Designing a helical minibinder for a FAS1 domain

How does a binder grip a surface with no charged or aromatic side chains? This site, on a FAS1 domain-containing protein from Flavihumibacter petaseus, is made of short helices and loops rich in serine, threonine, alanine and leucine. A binder must cover the nonpolar parts while finding partners for the polar groups it buries.

The target sequence is: MLGAGSSLLTSLASNPNLSSFASLLQTPGLDKALGSALKGDFTMLAPTNSALSGLGQDALTNLTKSENIDQLAGMLKNQIVPGKLDASQLAAGGVKTAGGNNLNLGTAQLGEMIKGKNFNIIPVDQLLK

The starting design, an 86-residue minibinder, is: SKEEELERELRKLKKEYSFQEVMQVRLEKNIARLFKELKKNPDGDDAEEIEELYRAYLRNYRQMEKQLRRLKRKIRRLERRIRRLR

Everything that follows is computational, with both structures and outcomes coming from prediction rather than from an assay.

The binder presents two helices. On the first, Phe19, Val22 and Met23 gather around target Leu60, while Arg26 and Asn30 hydrogen bond to the stretch from target Ser23 to Thr27. The second runs along the target's N-terminal region, from Ala4 to Ser19. Each trial mutates the parent sequence, meaning the best design so far, and is compared with it.

Trial 1, V22Y/R26M/R33N/N60M, gives a poorer predicted binder. Binder Arg26 had hydrogen bonded to target Thr27 and the Ser23 backbone, and binder Asn60 to the target Ala13 backbone. Methionines replace neither set of bonds, although Met60 does rest against target Ala13, Ser19 and Ala22. Binder Tyr22 trades target Leu60 for Thr61, and position 33 stays out of contact. The lost hydrogen bonds are a plausible cost, but the mutations cannot be separated.

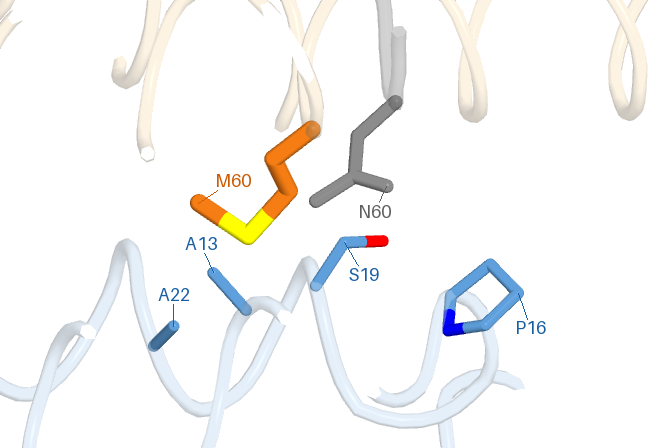
N60M near target Ala13, Pro16, Ser19 and Ala22, with the old side chain in gray, the new one in orange and target residues in blue. Only one of the repeated predictions is pictured each time, with dashes for its possible hydrogen bonds; some don't hold up in repeat predictions, and the text doesn't count them.

In trial 2, M23A weakens predicted binding. Binder Met23 had reached across to target Ser20 and Leu60. Alanine is too short for that, and the binder settles in a different position, with the backbone of residue 23 bonding to target Ser23. The long nonpolar side chain probably fills space that helps seat the first helix.

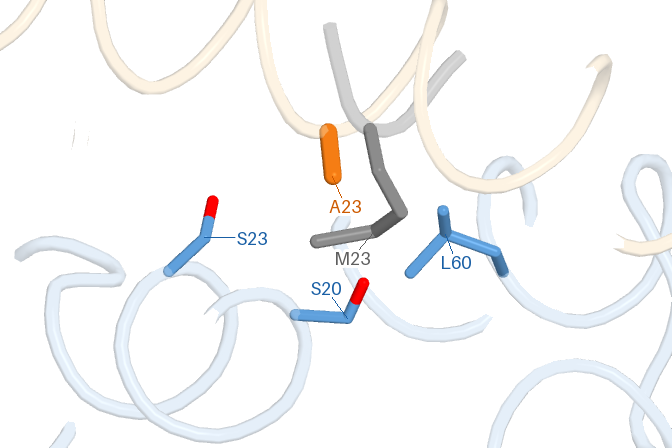
M23A beside target Ser20, Ser23 and Leu60.

Trial 3 combines R33H/E49V/I50S/N60Y, and predicted binding is weaker. Binder His33 finds target Met1, Val49 stays against target Gly5, and Ser50 adds a hydrogen bond to that glycine's backbone. Binder Tyr60 bonds to target Ser20 but gives up Ala13 and Pro16. New hydrogen bonds evidently do not guarantee a better design.

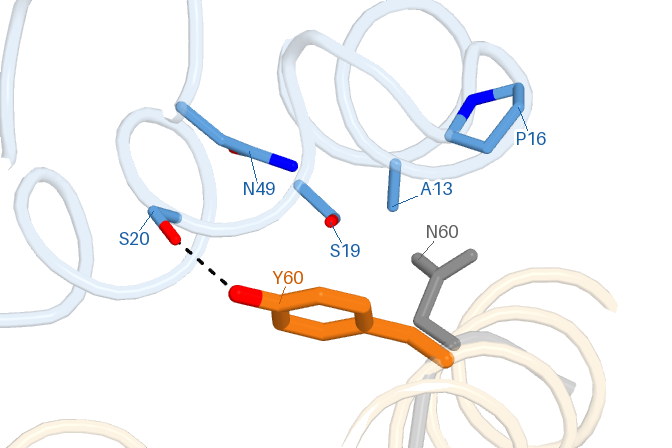
N60Y among target Ala13, Pro16, Ser19 and Ser20.

Trial 4 makes N60H alone and yields a poorer predicted binder. The histidine still touches target Pro16 and Ser19 and now hydrogen bonds to Ser19, but the bond to the Ala13 backbone is gone. Methionine and tyrosine lost it too, which suggests that asparagine's short amide has the right reach for this backbone group.

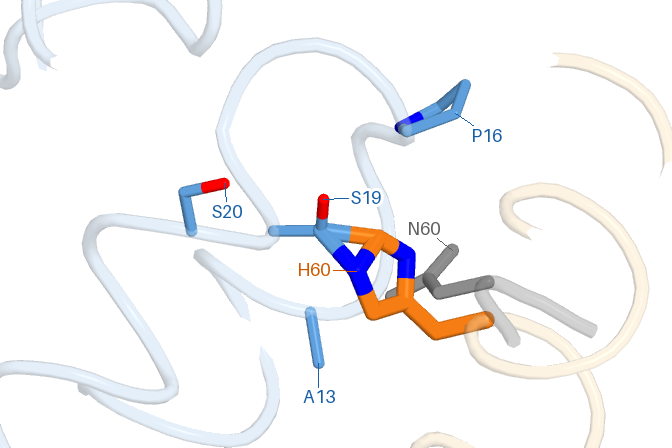
N60H with target Ala13, Pro16 and Ser19.

With S18T/F19H/R33Q/E49Q, in trial 5, predicted binding is far weaker. No reliable arrangement of the complex emerges, so there are no new contacts to read. Of the binder residues replaced, Phe19 was the most engaged, lying against target Leu52, Ser53, Gly56 and Leu60. A more polar ring there is a suspect, though this trial cannot prove it.

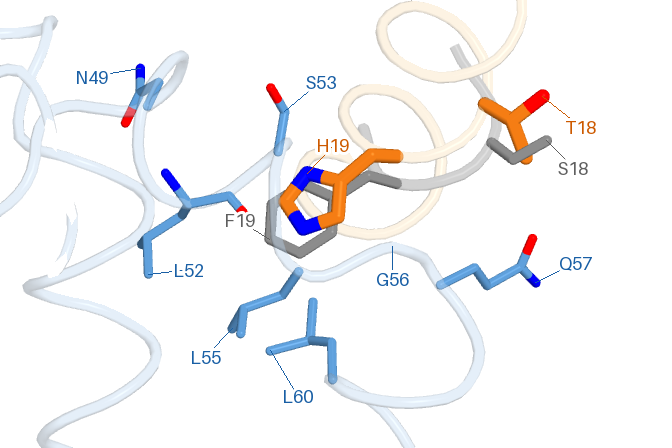
F19H and S18T near target Leu52, Ser53, Gln57 and Leu60.

Trial 6, S18F/E49K, produces a better predicted binder. Binder Ser18 had only grazed target Gln57, whereas Phe18 lies against both Gln57 and Leu60, extending the nonpolar cluster. Binder Lys49 touches target Gly5 much as glutamate did, and binder Met23 and Arg26 now reach target Leu24. The added ring is the more visible explanation, but the charge reversal may contribute. Both mutations enter the parent sequence.

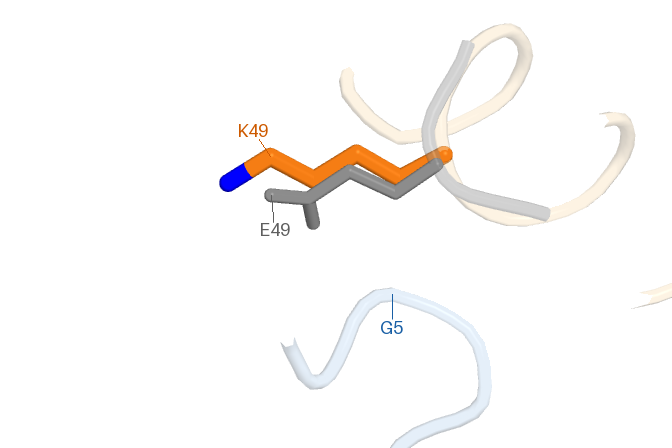
E49K next to target Gly5.

In trial 7, F19Q makes predicted binding far weaker, and the model cannot place the binder with confidence. This time the change at binder position 19 stands alone. Phenylalanine had covered target Leu52, Ser53 and Leu60, and a flexible polar amide is presumably a poor substitute for a broad ring against leucines.

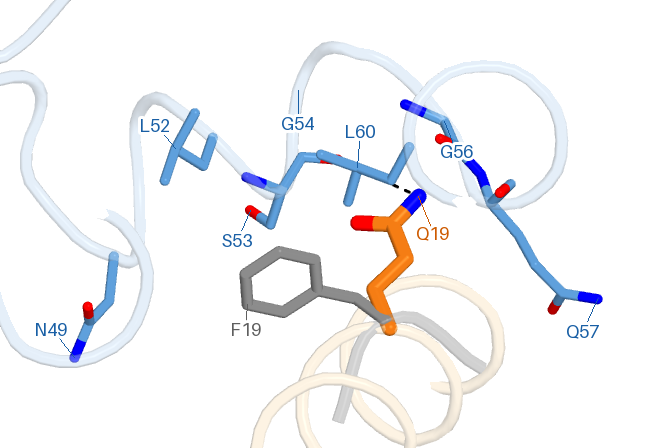
F19Q facing target Leu52, Ser53 and Leu60.

Trial 8, F19N/N30E, also gives a much poorer predicted binder, with no dependable structure. Besides removing the ring, it replaces binder Asn30, which bonded to both the side chain and backbone of target Ser23. Given trial 7, losing Phe19 could be enough, so we learn little about position 30.

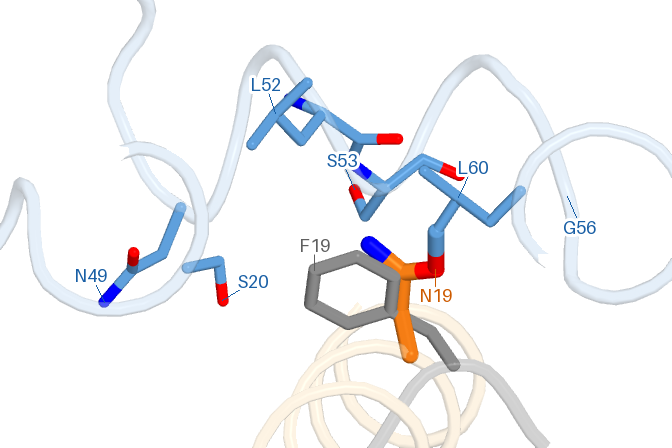
F19N among target Ser20, Leu52, Ser53 and Leu60.

L53M, in trial 9, leaves predicted binding far weaker. Binder Leu53 had sat against target Ala4 and Leu9. Methionine turns to target Met1 and Ser6 instead, and the binder moves, separating its Phe18 from target Leu60. Both side chains are nonpolar, so the branched shape of leucine may be what matters.

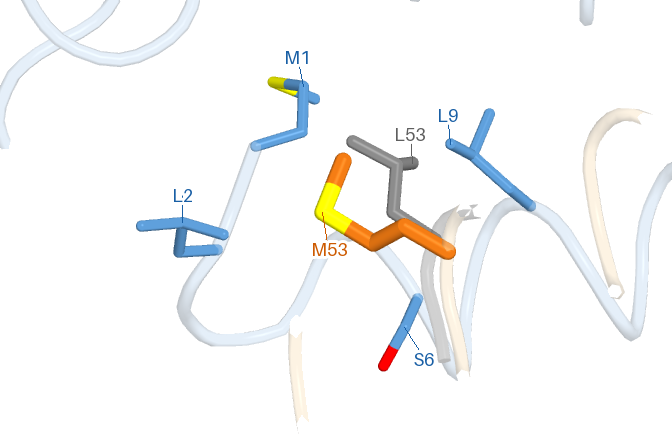
L53M with target Met1, Ser6 and Leu9, the old binder superimposed on the new pose.

Trial 10 introduces F19D, and the design is a far poorer predicted binder. The complex is again too uncertain to inspect. Aspartate would remove the ring and set a charge beside target Leu52 and Leu60, where it would probably shed water without finding a partner.

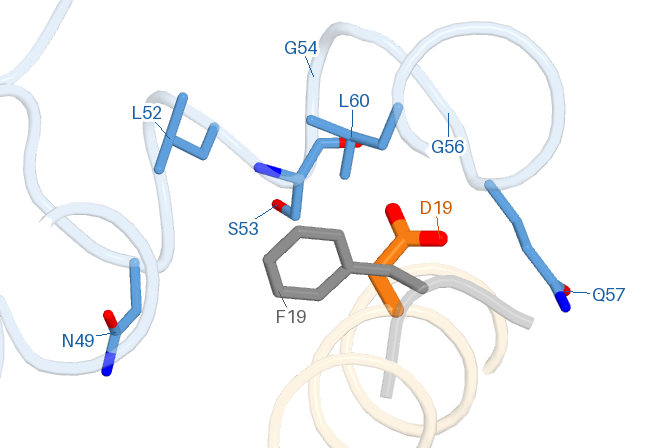
F19D near target Leu52, Ser53 and Leu60.

For trial 11, F19Q/N30Y/E52Y/Y57Q, predicted binding is much weaker, with no trustworthy placement. In the parent sequence, binder Glu52 touches target Thr10, and binder Tyr57 lies against target Ala13 and hydrogen bonds to Gln26. Since F19Q alone was as disruptive, we can say only that the other mutations do not rescue it.

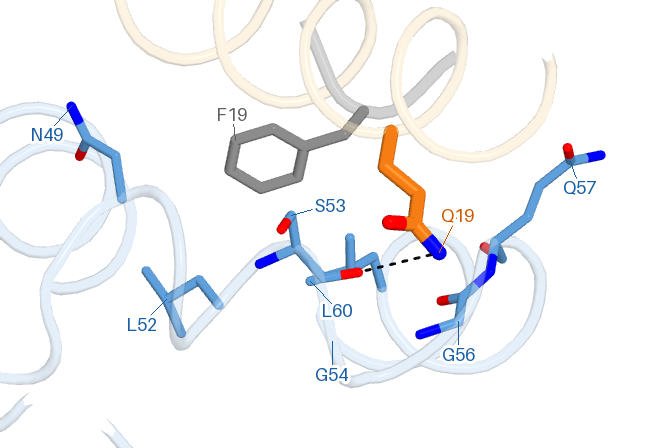
F19Q with target Leu52, Ser53, Gln57 and Leu60.

Trial 12, K29R, leaves predicted binding essentially unchanged. Neither residue makes a lasting contact with the target, and the positive charge is conserved, so little effect is expected. The parent sequence keeps Lys29.

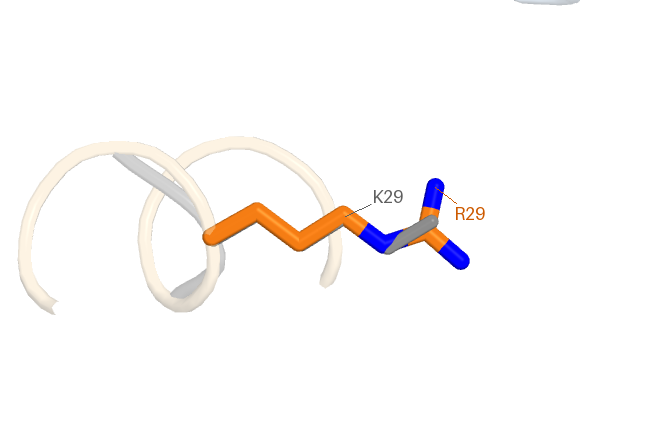
K29R, with no target residue near enough to be drawn.

Trial 13 pairs K49Y/N60D and gives a far poorer predicted binder. Binder Tyr49 keeps target Gly5 and adds Thr10. Binder Asp60 stays near target Ser19 but loses the bond to the Ala13 backbone. Aspartate has nearly the shape of asparagine but cannot donate a hydrogen bond to a carbonyl. That reading fits the earlier variants at position 60, although the tyrosine may share the blame.

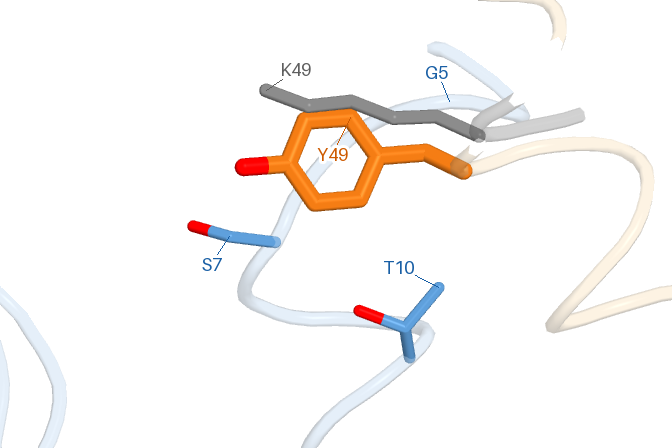
K49Y beside target Gly5, Ser7 and Thr10.

In trial 14, K15F/L34W weakens predicted binding greatly, and no convincing complex forms. Binder Lys15 had only brushed target residues 53 to 55, while binder Leu34 rested on target Ala4. Either bulky ring might crowd the interface, but there are no new contacts to tell us.

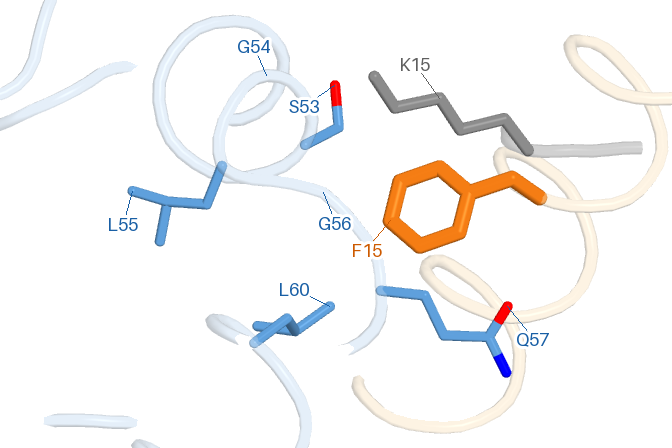
K15F near target Ser53, Gly54 and Leu55.

Trial 15, F19M/V22H/L34D/N60M, is a much poorer predicted binder. Binder Met19 still covers target Leu52 and Leu60, as a nonpolar side chain might, but the binder sits differently. Its His22 leaves target Leu60 to bond with Thr64, its Asp34 moves from target Ala4 to Leu2, and its Met60 lacks the Ala13 hydrogen bond. With so many changes, methionine at position 19 cannot be judged separately.

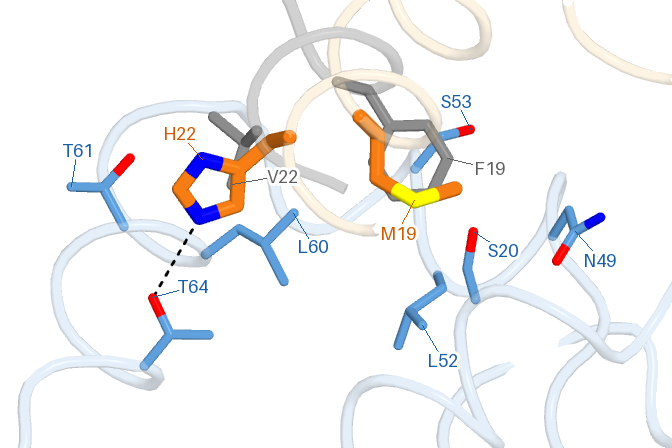
F19M and V22H around target Leu52, Leu60 and Thr64.

With R26Q/N30V/L34M/R59E, in trial 16, predicted binding is about the same. Binder Gln26 keeps arginine's hydrogen bonds to target Thr27 and the Ser23 backbone, while losing Leu24 and Thr64. Binder Val30 replaces hydrogen bonds to target Ser23 with simple contact, Met34 only skims the target, and Glu59 stays clear of it. Binder Tyr57 gains a bond to the target Ala22 backbone, so losses and gains may cancel. None of these mutations is kept.

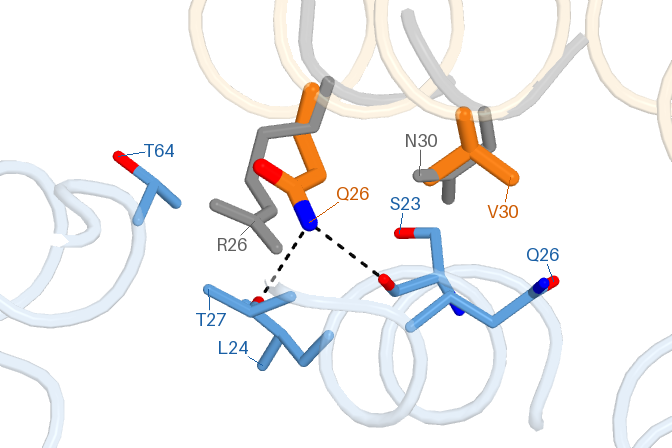
R26Q and N30V along target Ser23, Leu24, Gln26, Thr27 and Thr64.

Trial 17 makes K2R/K15D/Q20Y/Q63F, and predicted binding is stronger. Binder Asp15 hydrogen bonds to target Gln57, where lysine had made only a glancing approach nearby. Binder Tyr20 lies against target Asn49, which glutamine did not engage, and binder Phe63 firms up a faint contact with target Pro16, a natural partner for an aromatic ring. Binder Phe19 also gains target Ser20 and Asn49, while Arg2 makes no contact. The gain belongs to the group, and all four mutations join the parent sequence.

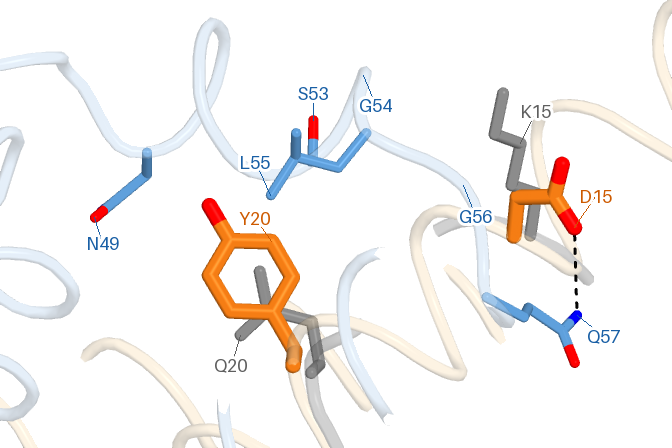
K15D and Q20Y near target Asn49, Ser53 and Gln57.

In trial 18, F19S/R26Q gives a poorer predicted binder. Binder Ser19 touches target Ser53 and bonds to the Gln57 backbone but leaves both leucines, and binder Gln26 retains only a contact with target Thr64. Binder Met23 moves onto target Asn49 and Leu52, and Tyr20 onto Ser53. These neighbors may partly fill the vacancy, which could explain why the loss is milder than with earlier polar residues at position 19.

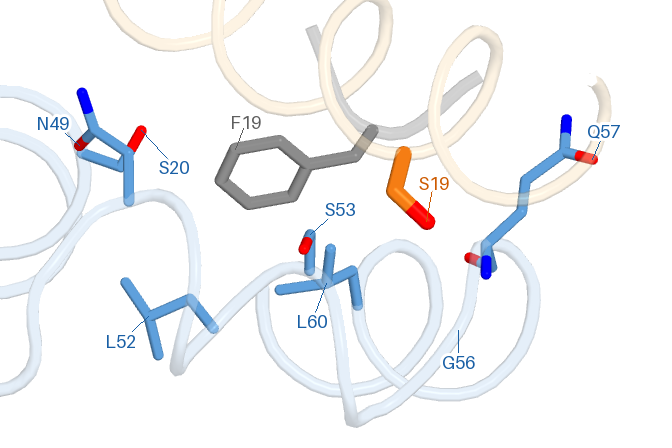
F19S among target Asn49, Leu52, Ser53, Gln57 and Leu60.

Trial 19, R33F, gives a better predicted binder. In the current parent sequence, binder Arg33 hydrogen bonds to the target Gln26 backbone and touches Pro28. Phenylalanine gives up both to lie against target Ala4, which binder Glu37 now also reaches as Leu53 lets go. Covering this small nonpolar residue appears to be worth more than the arginine's probably exposed hydrogen bond. The mutation is kept.

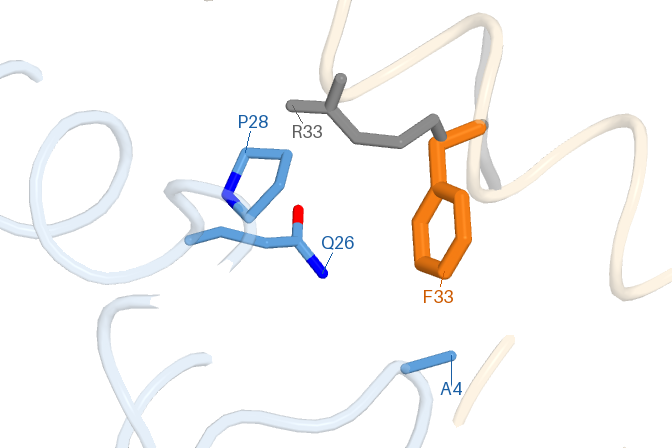
R33F with target Ala4, Gln26 and Pro28.

The best design overall therefore carries K2R/K15D/S18F/Q20Y/R33F/E49K/Q63F. It is a far better predicted binder than the starting design, and its interface is modelled with confidence.

Its sequence is: SREEELERELRKLKDEYFFYEVMQVRLEKNIAFLFKELKKNPDGDDAEKIEELYRAYLRNYRFMEKQLRRLKRKIRRLERRIRRLR

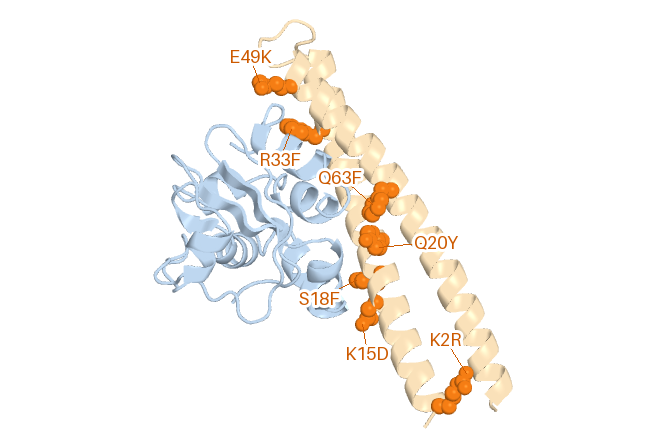
The whole final complex, with the target in pale blue, the binder in pale orange and the side chains that differ from the start as orange spheres.

The predictions favor, above all, a nonpolar cluster on the binder's first helix. Phe19 covers target Leu52 and Leu60, with Phe18 and Val22 alongside and the long side chain of Met23 reaching target Ser20 and Leu24. On the second helix they favor branched Leu53 against target Leu9, and Asn60 as a short hydrogen bond donor to the target Ala13 backbone.

Around these anchors, the predictions favor aromatic rings over the target's small side chains. The clearest case is binder Phe33 on target Ala4, while Phe18, Tyr20 on target Asn49 and Phe63 on target Pro16 have support only as parts of groups, as does Asp15 bonding to target Gln57. Binder Arg26 and Asn30 supply hydrogen bonds from target Ser23 to Thr27, but seem more replaceable. The changes to avoid are a polar or charged residue at binder position 19, a shortened side chain at 23, methionine at 53, and any replacement at 60 that loses the backbone hydrogen bond. Added bulk is no general remedy, since rings at 15 and 34 together are predicted to bind far more weakly.